# Reshaping a nanobody against a sigma factor

The target is a Sigma-70 family RNA polymerase sigma factor from Flavobacteriaceae, or possibly one domain of it. Sigma factors direct bacterial RNA polymerase to promoters. The site is a helical surface that mixes hydrophobic, polar and charged side chains.

Target sequence: MSREKSLLEQIQSGDQRVIEEVYILYKKDFVAYASRFSVNDEDVVDIYQDSIIVLYENIISGKLVSLTSSLKTYLFAIGKYKIYNSLKIKATTKERFSDYEFLFKEDNEEDFLLKEENIEKVQKGYQGLGTRCQEVLKMFYYENLSIEEIKNRLNYTSKDVVKSQKSRCIKQLKEIVLKLR

Starting nanobody (VHH), 126 residues: QVQLVESGGGLVQAGGSLRLSCAASGRTFSLYAMGWFRQAQGKEREFVATIKPFDKRTYYTNSVKGRFTISRDDATNTVYLQMNSLKPEDTAIYYCAALYRRFSPGLGDPGAYDYWGQGTQVTVSS

Predicted complex (target, then binder):
Amino acid sequence: MSREKSLLEQIQSGDQRVIEEVYILYKKDFVAYASRFSVNDEDVVDIYQDSIIVLYENIISGKLVSLTSSLKTYLFAIGKYKIYNSLKIKATTKERFSDYEFLFKEDNEEDFLLKEENIEKVQKGYQGLGTRCQEVLKMFYYENLSIEEIKNRLNYTSKDVVKSQKSRCIKQLKEIVLKLR
Amino acid sequence: QVQLVESGGGLVQAGGSLRLSCAASGRTFSLYAMGWFRQAQGKEREFVATIKPFDKRTYYTNSVKGRFTISRDDATNTVYLQMNSLKPEDTAIYYCAALYRRFSPGLGDPGAYDYWGQGTQVTVSS
């Protein structure tokens, strides 16, 4: 039995102090992931803490009954949504608008997939993607690899090919998620 | 639901010390940011100190830095305010407050806090 499955079960059984173990376990990885964004260190820690609280609430409310992926993956999905929402707020003050313009498009595929209410459906839909799409999306969103790093690891000929592949994968995932409604 | 009960207030001479306690009921105390606010007669409720969950980062209003220390004991669901070098200007009703918001940009804003205690009077005589 994996450590993460055991932690989930302990929280479900009412051991609320276990959430502090989860907090410690993934903090360094989350802060490292967040270093790629224009979010200061204090905000990153606050976002992480809020994400831990949401995870706890989802477990005790029954929204998260079992893991089809890892607890870390679920937690980071919550945190990624909060990071992007924080960047969206900054962009509305025109400080970084061009960097985050895609977040303001209505029905933005990435924004839709990053919404907290869609986390479970995205995890299910991910399993329905082809192997190449799973690799690209995992490397980009979970492992925090740059487009250049993905190009090198998967032997793509150019960054533009990787960008095109990622875009197609995101569209396919959104289509799968919408059918799960 | 969280209930908060303050204690430890009283009358003290300037230069003295007091320790306020706030006992919290509820299973999720360790998830809340906890704060102390105060309200002097005829004034608005003002921020004193806050302590965040998990890593226990602390924040103070400038007038109390170096004199007051906020702390928490998650095992006993209690938050404390150690007040040293007290001044007559510190005279107020002191309130314990709890914040359980997923996004918390305004830790010093009374309107952001979800639960409040009844308050305990601190009077500092000159």

Nothing here is measured in a laboratory: every structure is modelled, and every outcome is a prediction drawn from the modelled interface. Numbering runs sequentially along each chain, without an antibody scheme. Each mutant carries swaps in the nanobody and is compared with the template, the best design so far, which at first is the starting sequence.

## T28V+F103S

Is T28V+F103S predicted to be tolerated without loss of affinity?

Result: Yes, with predicted affinity about unchanged. In CDR1, Thr28 rests against target Tyr56 and makes a backbone hydrogen bond to target Gln16. Valine, similar in shape, touches both without that bond. Nanobody Arg27 also loses its bond to Gln16, while framework Asp74 and Ala75 gain backbone bonds to target Arg17, perhaps compensating. In CDR3, serine only grazes target Asp50, as phenylalanine does. The template stays.

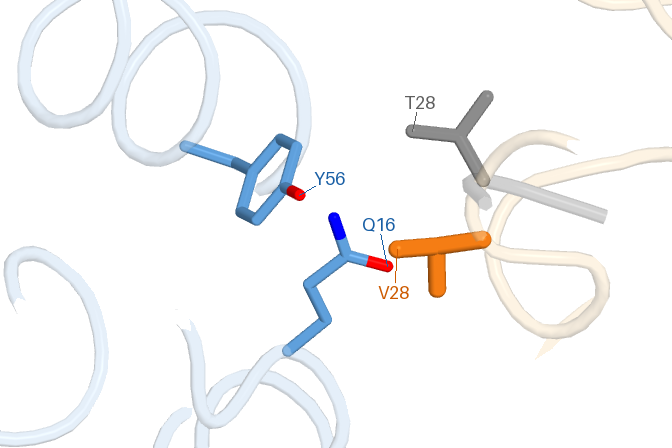
T28V beside target Gln16 and Tyr56, with the old side chain gray, the new one orange and target residues blue. Throughout, dashed lines are the polar contacts of just the one model drawn; the description keeps to bonds found in a majority of the models.

## T28V+P53R

Summarise the predicted binding consequence of T28V+P53R.

Result: Essentially unaltered binding in the model. In CDR2, Pro53 makes a backbone hydrogen bond to target Gln49; arginine instead forms a salt bridge with target Glu20. Val28 now only brushes target Gln16. Nanobody Phe29 replaces Leu31 against target Tyr56, and nanobody Tyr32 reaches target Asp46, while Tyr100 leaves target Ile53. Gains and losses appear to cancel, and neither swap is kept.

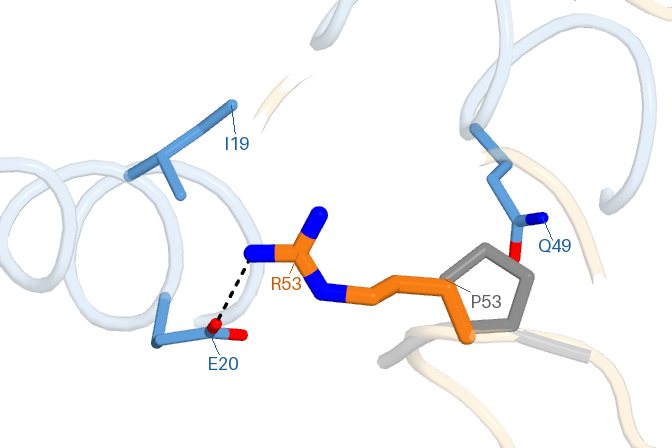
P53R with target Ile19, Glu20 and Gln49.

## S30A+F103I

What is S30A+F103I expected to do to binding?

Result: Nothing notable; predicted binding holds steady. CDR1 position 30 lies at the edge of target Glu20 as either serine or alanine. Ile103 engages more than phenylalanine does, lying against target Ile47, Asp50 and Lys82 with a backbone hydrogen bond to Asp50. These added contacts bring no evident gain, so the template stays.

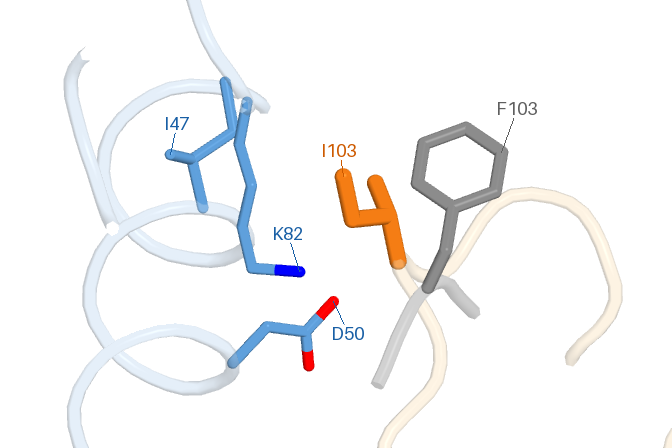
F103I with target Ile47, Asp50 and Lys82.

## R57S+R102E

Is R57S+R102E tolerated without loss of predicted affinity?

Result: No, predicted affinity falls, and the mutant is dropped. In the template, CDR2 Arg57 forms salt bridges with target Glu42 and Asp46, lies against Val45 and hydrogen-bonds to Gln49. CDR3 Arg102 skims target Asp50. The mutant cannot be placed reliably, so its contacts are unknown. Removing positive charge and adding negative charge plausibly suits this acidic patch poorly, but the two effects cannot be separated.

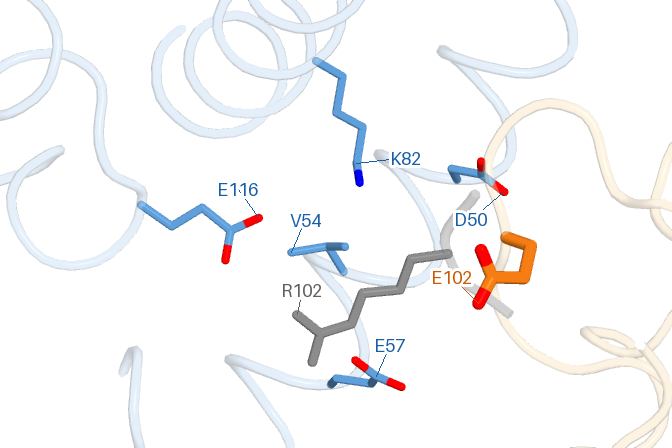
R102E with target Asp50, Val54, Glu57, Lys82 and Glu116.

## D55E+R102A

Summarise the modelled binding consequence of D55E+R102A.

Result: Predicted binding is about the same. CDR2 Asp55 pairs with target Lys27 and hydrogen-bonds to target Gln49. The longer glutamate keeps the salt bridge but bonds to target Tyr23 instead. Ala102 only grazes target Gln49, suggesting that the arginine's faint contact with target Asp50 matters little in this template. Neither swap is carried forward.

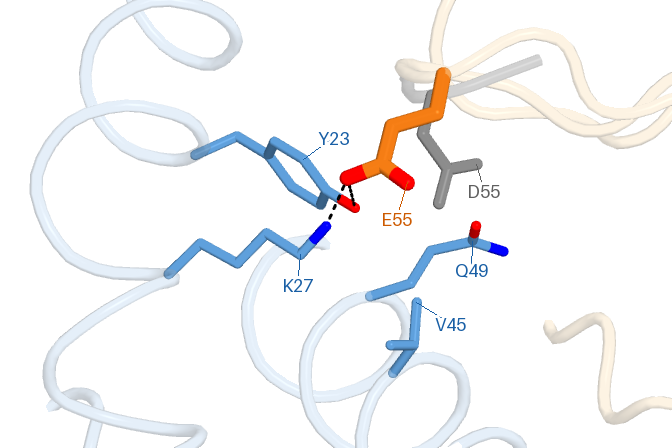
D55E with target Tyr23, Lys27, Val45 and Gln49.

## L31Y+F54Y

What does L31Y+F54Y do to predicted binding?

Result: It weakens predicted binding greatly. In the template, CDR1 Leu31 leans on target Tyr56, and CDR2 Phe54 nestles among target Glu20, Tyr23, Gln49 and Ile52. The model finds no dependable arrangement for the mutant. Tyrosine adds bulk at 31 and a hydroxyl at both positions, which a snug surface may not accommodate. Either swap could be responsible, and both are discarded.

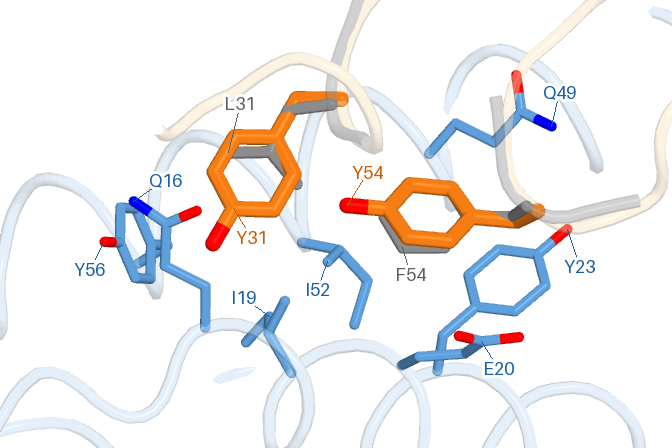
L31Y and F54Y with target Gln16, Ile19, Glu20, Tyr23, Gln49, Ile52 and Tyr56.

## F54Q+Y100M

Does the model tolerate F54Q+Y100M without loss of affinity?

Result: No, the predicted loss is large, and the template stays. Glutamine replaces the nanobody ring beside target Tyr23 and Ile52 with a flexible polar chain. Methionine removes the ring and hydroxyl of CDR3 Tyr100, which covers target Ile53 and Glu57 and hydrogen-bonds to the latter. No trustworthy complex emerges, so lost aromatic packing is only a likely explanation.

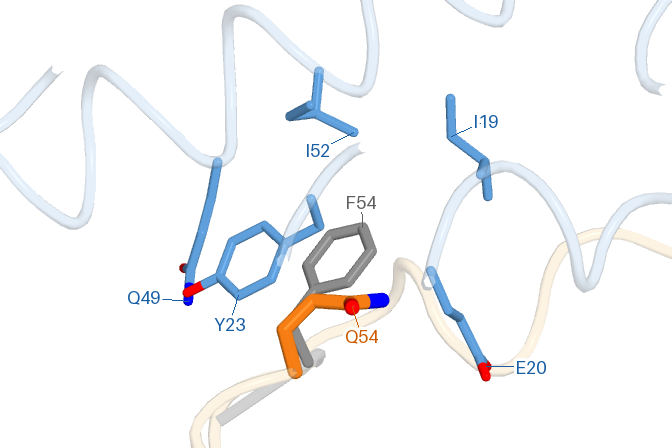
F54Q with target Ile19, Glu20, Tyr23, Gln49 and Ile52.

## R27N+T28L

Summarise the expected binding consequence of R27N+T28L.

Result: Little change in predicted binding. Both CDR1 residues make backbone hydrogen bonds to target Gln16 in the template. Asn27 retains only a glancing contact, while Leu28 preserves both the bond and threonine's contact with target Tyr56. Together with the valine mutants, this suggests a permissive edge of the interface. The template stays.

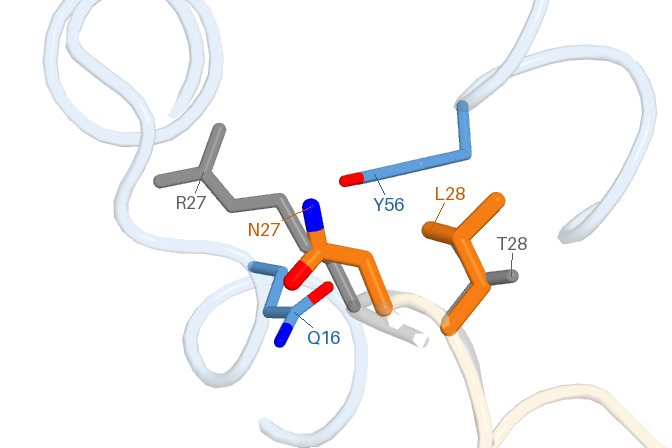
R27N and T28L with target Gln16 and Tyr56.

## R57S+Y59H

What is R57S+Y59H predicted to do to binding?

Result: It weakens predicted binding, and is not kept. Ser57 loses arginine's salt bridges to target Glu42 and Asp46, and His59 loses tyrosine's hydrogen bond to Glu42. Neither new CDR2 residue holds a lasting contact, and nanobody Pro53 and Asp55 also release target Gln49. Both mutants containing R57S fare worse, which points to the long, charged arginine without isolating it.

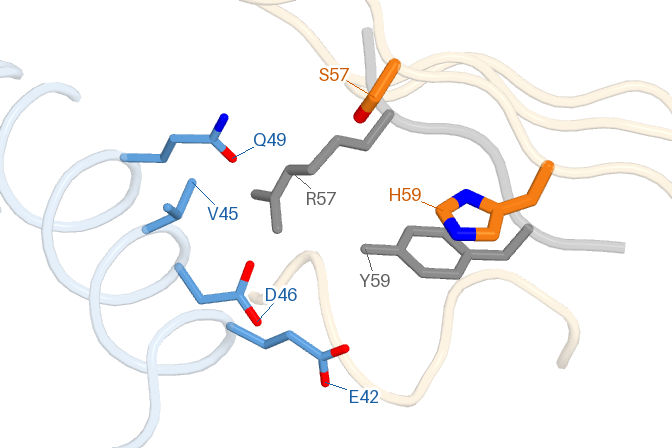
R57S and Y59H with target Glu42, Val45, Asp46 and Gln49.

## P53R+F103R

Is P53R+F103R expected to be tolerated without loss of affinity?

Result: Yes, and predicted affinity even improves. Arg53 keeps proline's backbone bond to target Gln49, adds a salt bridge to target Asp50 and lays its chain against target Ile53. Nanobody Leu31 and Phe54 also reach that isoleucine, and nanobody Arg101 pairs with target Glu116. Arg103 has no stable contact, where phenylalanine grazes Asp50.

Paired with T28V, Arg53 faces target Glu20 and brings no gain, so its value seems to depend on its surroundings, and F103R may contribute indirectly. This mutant becomes the template.

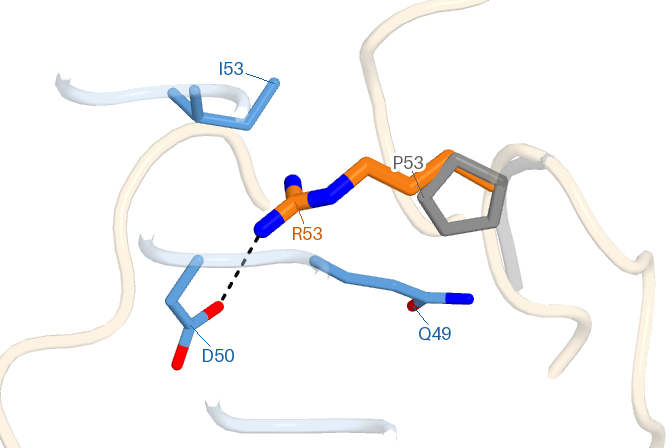
P53R with target Gln49, Asp50 and Ile53.

## K52R+Y100N

Summarise the computed binding consequence of K52R+Y100N.

Result: Greatly reduced binding in the model. CDR2 Arg52 preserves lysine's salt bridge to target Asp46, but the small, polar Asn100 abandons tyrosine's contacts with target Ile53 and Glu57. The nanobody shifts: its Leu31 leaves target Ile53 and Tyr56, and its Phe29 settles against target Tyr56, Glu57 and Ile60. Losing the ring is the likelier cause, although the bulkier arginine could contribute. The template stays.

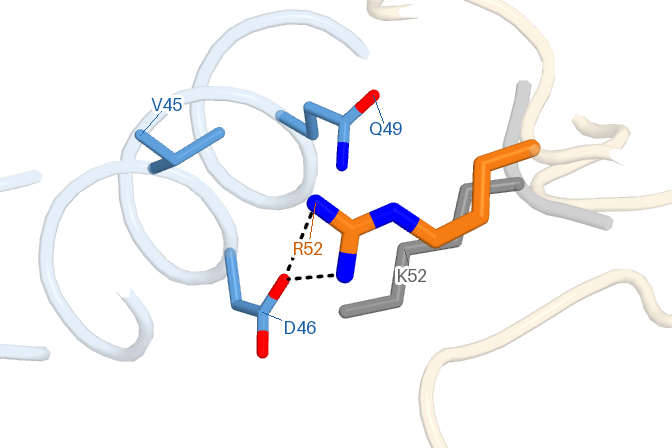
K52R with target Val45, Asp46 and Gln49.

## S30I+G106S

What does S30I+G106S do to binding in the model?

Result: Nothing notable; predicted binding stays level. In this template, nanobody Ser30 hydrogen-bonds to target Gln16 and Glu20. Isoleucine trades those bonds for packing against target Arg17 and Glu20, apparently an even exchange. CDR3 position 106 makes no consistent contact as glycine or serine. Neither swap is kept.

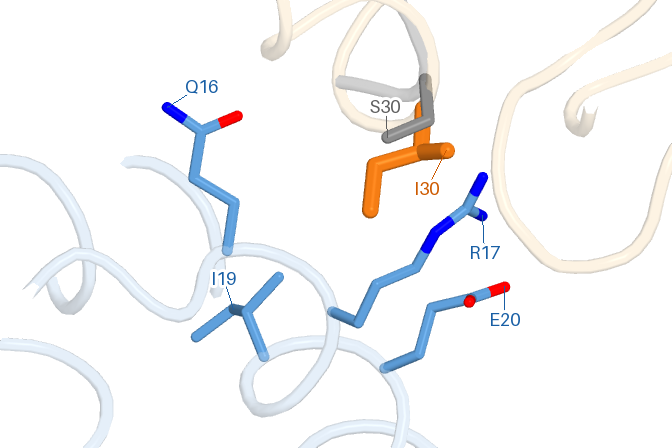
S30I with target Gln16, Arg17, Ile19 and Glu20.

## L31Q+R102Y

Is L31Q+R102Y predicted to be tolerated without loss of affinity?

Result: No, predicted affinity drops sharply, and the template stays. Gln31 touches target Ile53 and Tyr56 as leucine does, but brings a polar amide to a hydrophobic patch. Tyr102 lies against target Asp46 and Asp50, which arginine only skims, and makes a backbone bond to Asp50. Nanobody Arg53 loses target Ile53, and Arg101 loses target Glu116. Poorer matching of polarity and charge may outweigh the closer contact.

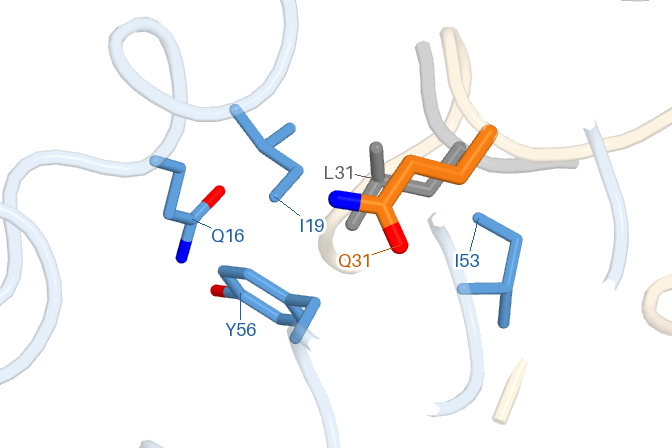
L31Q with target Gln16, Ile19, Ile53 and Tyr56.

## D55Y+R57K

Summarise the predicted binding consequence of D55Y+R57K.

Result: Much weaker predicted binding, with no credible placement of the nanobody. In the template, its Asp55 hydrogen-bonds to target Gln49, and its Arg57 lies against target Val45 and pairs with Asp46. Tyrosine may crowd the first position, while lysine keeps the charge but lacks arginine's broad hydrogen-bonding group. The cause remains unresolved, and both swaps are dropped.

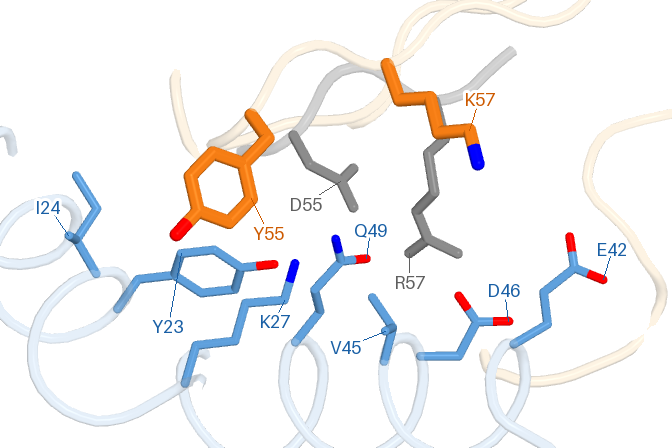
D55Y and R57K with target Tyr23, Lys27, Glu42, Val45, Asp46 and Gln49.

## Y59I+P105G

What is Y59I+P105G expected to do to binding?

Result: It strengthens predicted binding. Ile59 gives up tyrosine's hydrogen bond to target Glu42, and CDR3 position 105 has no persistent contact before or after, so direct contacts do not explain the gain. Nanobody Arg102, however, now forms a salt bridge with target Asp50. Replacing rigid proline with glycine may let the loop settle differently, though neither swap is tested alone. This mutant becomes the template.

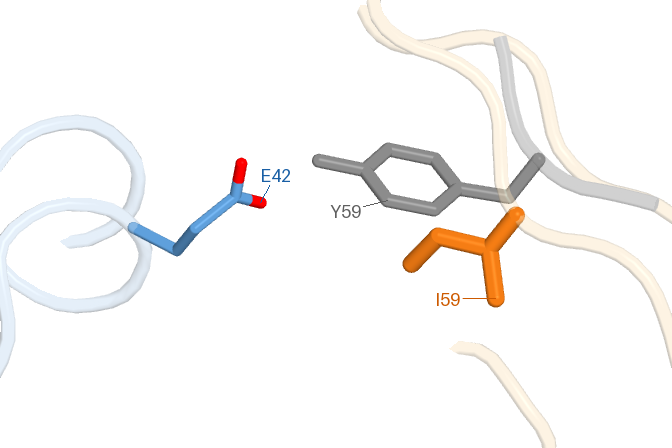
Y59I with target Glu42.

## L31F+F54V

Is L31F+F54V tolerated without loss of modelled affinity?

Result: No, predicted affinity falls steeply, and the template stays. Nanobody Leu31 here fits against target Ile19, Ile53 and Tyr56, while Phe54 spans target Glu20, Tyr23, Gln49, Ile52 and Ile53. The mutant yields no reliable complex. Both replacements are hydrophobic, which suggests that shape matters too: phenylalanine may overfill one space, or valine underfill the other.

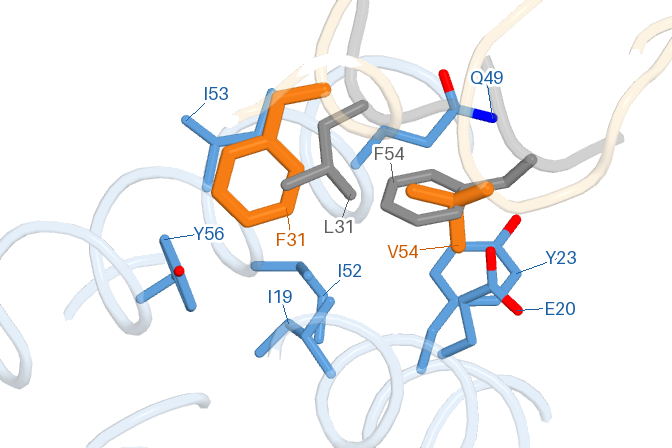
L31F and F54V with target Ile19, Glu20, Tyr23, Gln49, Ile52, Ile53 and Tyr56.

## R53I+R102Y

Summarise the modelled binding consequence of R53I+R102Y.

Result: Reduced predicted binding, so the template stays. The nanobody's new isoleucine keeps the backbone bond to target Gln49 and contact with target Ile53. Tyr102 spreads across target Asp46, Gln49 and Asp50, hydrogen-bonding to the latter two, and nanobody Asp55 gains bonds to target Tyr23 and Lys27. Yet both arginines' salt bridges to Asp50 disappear, and nanobody Leu31 leaves target Ile19. Neutral contacts seem a poor substitute for charge pairing here.

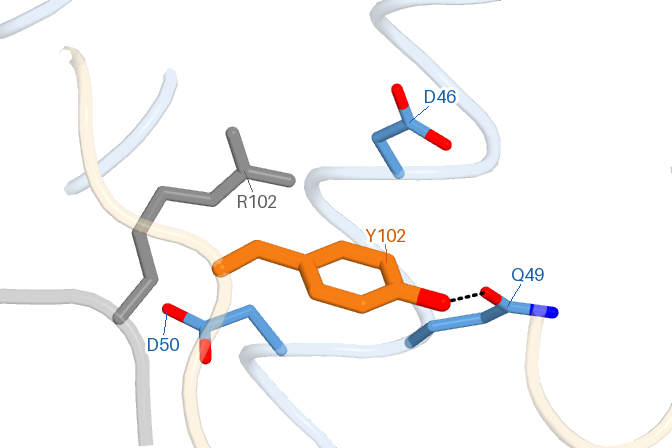
R102Y with target Asp46, Gln49 and Asp50.

## The resulting design

The best design carries P53R+Y59I+F103R+P105G. Its predicted binding is far better than that of the starting nanobody, although the modelled interface is only moderately confident.

Final sequence: QVQLVESGGGLVQAGGSLRLSCAASGRTFSLYAMGWFRQAQGKEREFVATIKRFDKRTIYTNSVKGRFTISRDDATNTVYLQMNSLKPEDTAIYYCAALYRRRSGGLGDPGAYDYWGQGTQVTVSS

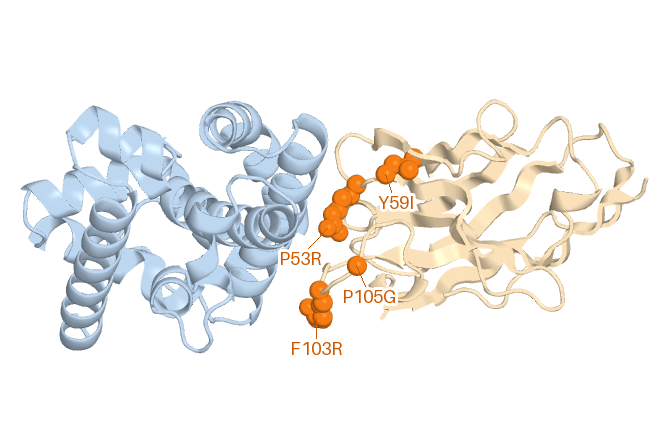
The whole final complex, with the target pale blue, the nanobody pale orange and side chains that differ from the start as orange spheres.

## What this target wants

The predictions favor fitted hydrophobic side chains over target Ile19, Tyr23, Ile52, Ile53 and Tyr56. The nanobody supplies leucine at 31, phenylalanine at 54 and, reaching toward target Glu57, tyrosine at 100. Every mutant altering one of these fares far worse, though always alongside another swap.

They also favor long, positive side chains along the acidic stretch. Nanobody Lys52 and Arg57 meet target Glu42 and Asp46, Arg53 and Arg102 meet target Asp50, and Arg101 meets target Glu57. An acidic side chain suits nanobody position 55, near target Gln49 and Lys27. Nanobody positions 27, 28, 30, 103 and 106 appear more forgiving, and the hydrogen bond from 59 seems dispensable.

The predictions argue against resizing the hydrophobic anchors or making them polar, shortening Arg57, and trading salt bridges to target Asp50 for neutral contacts, however extensive those look.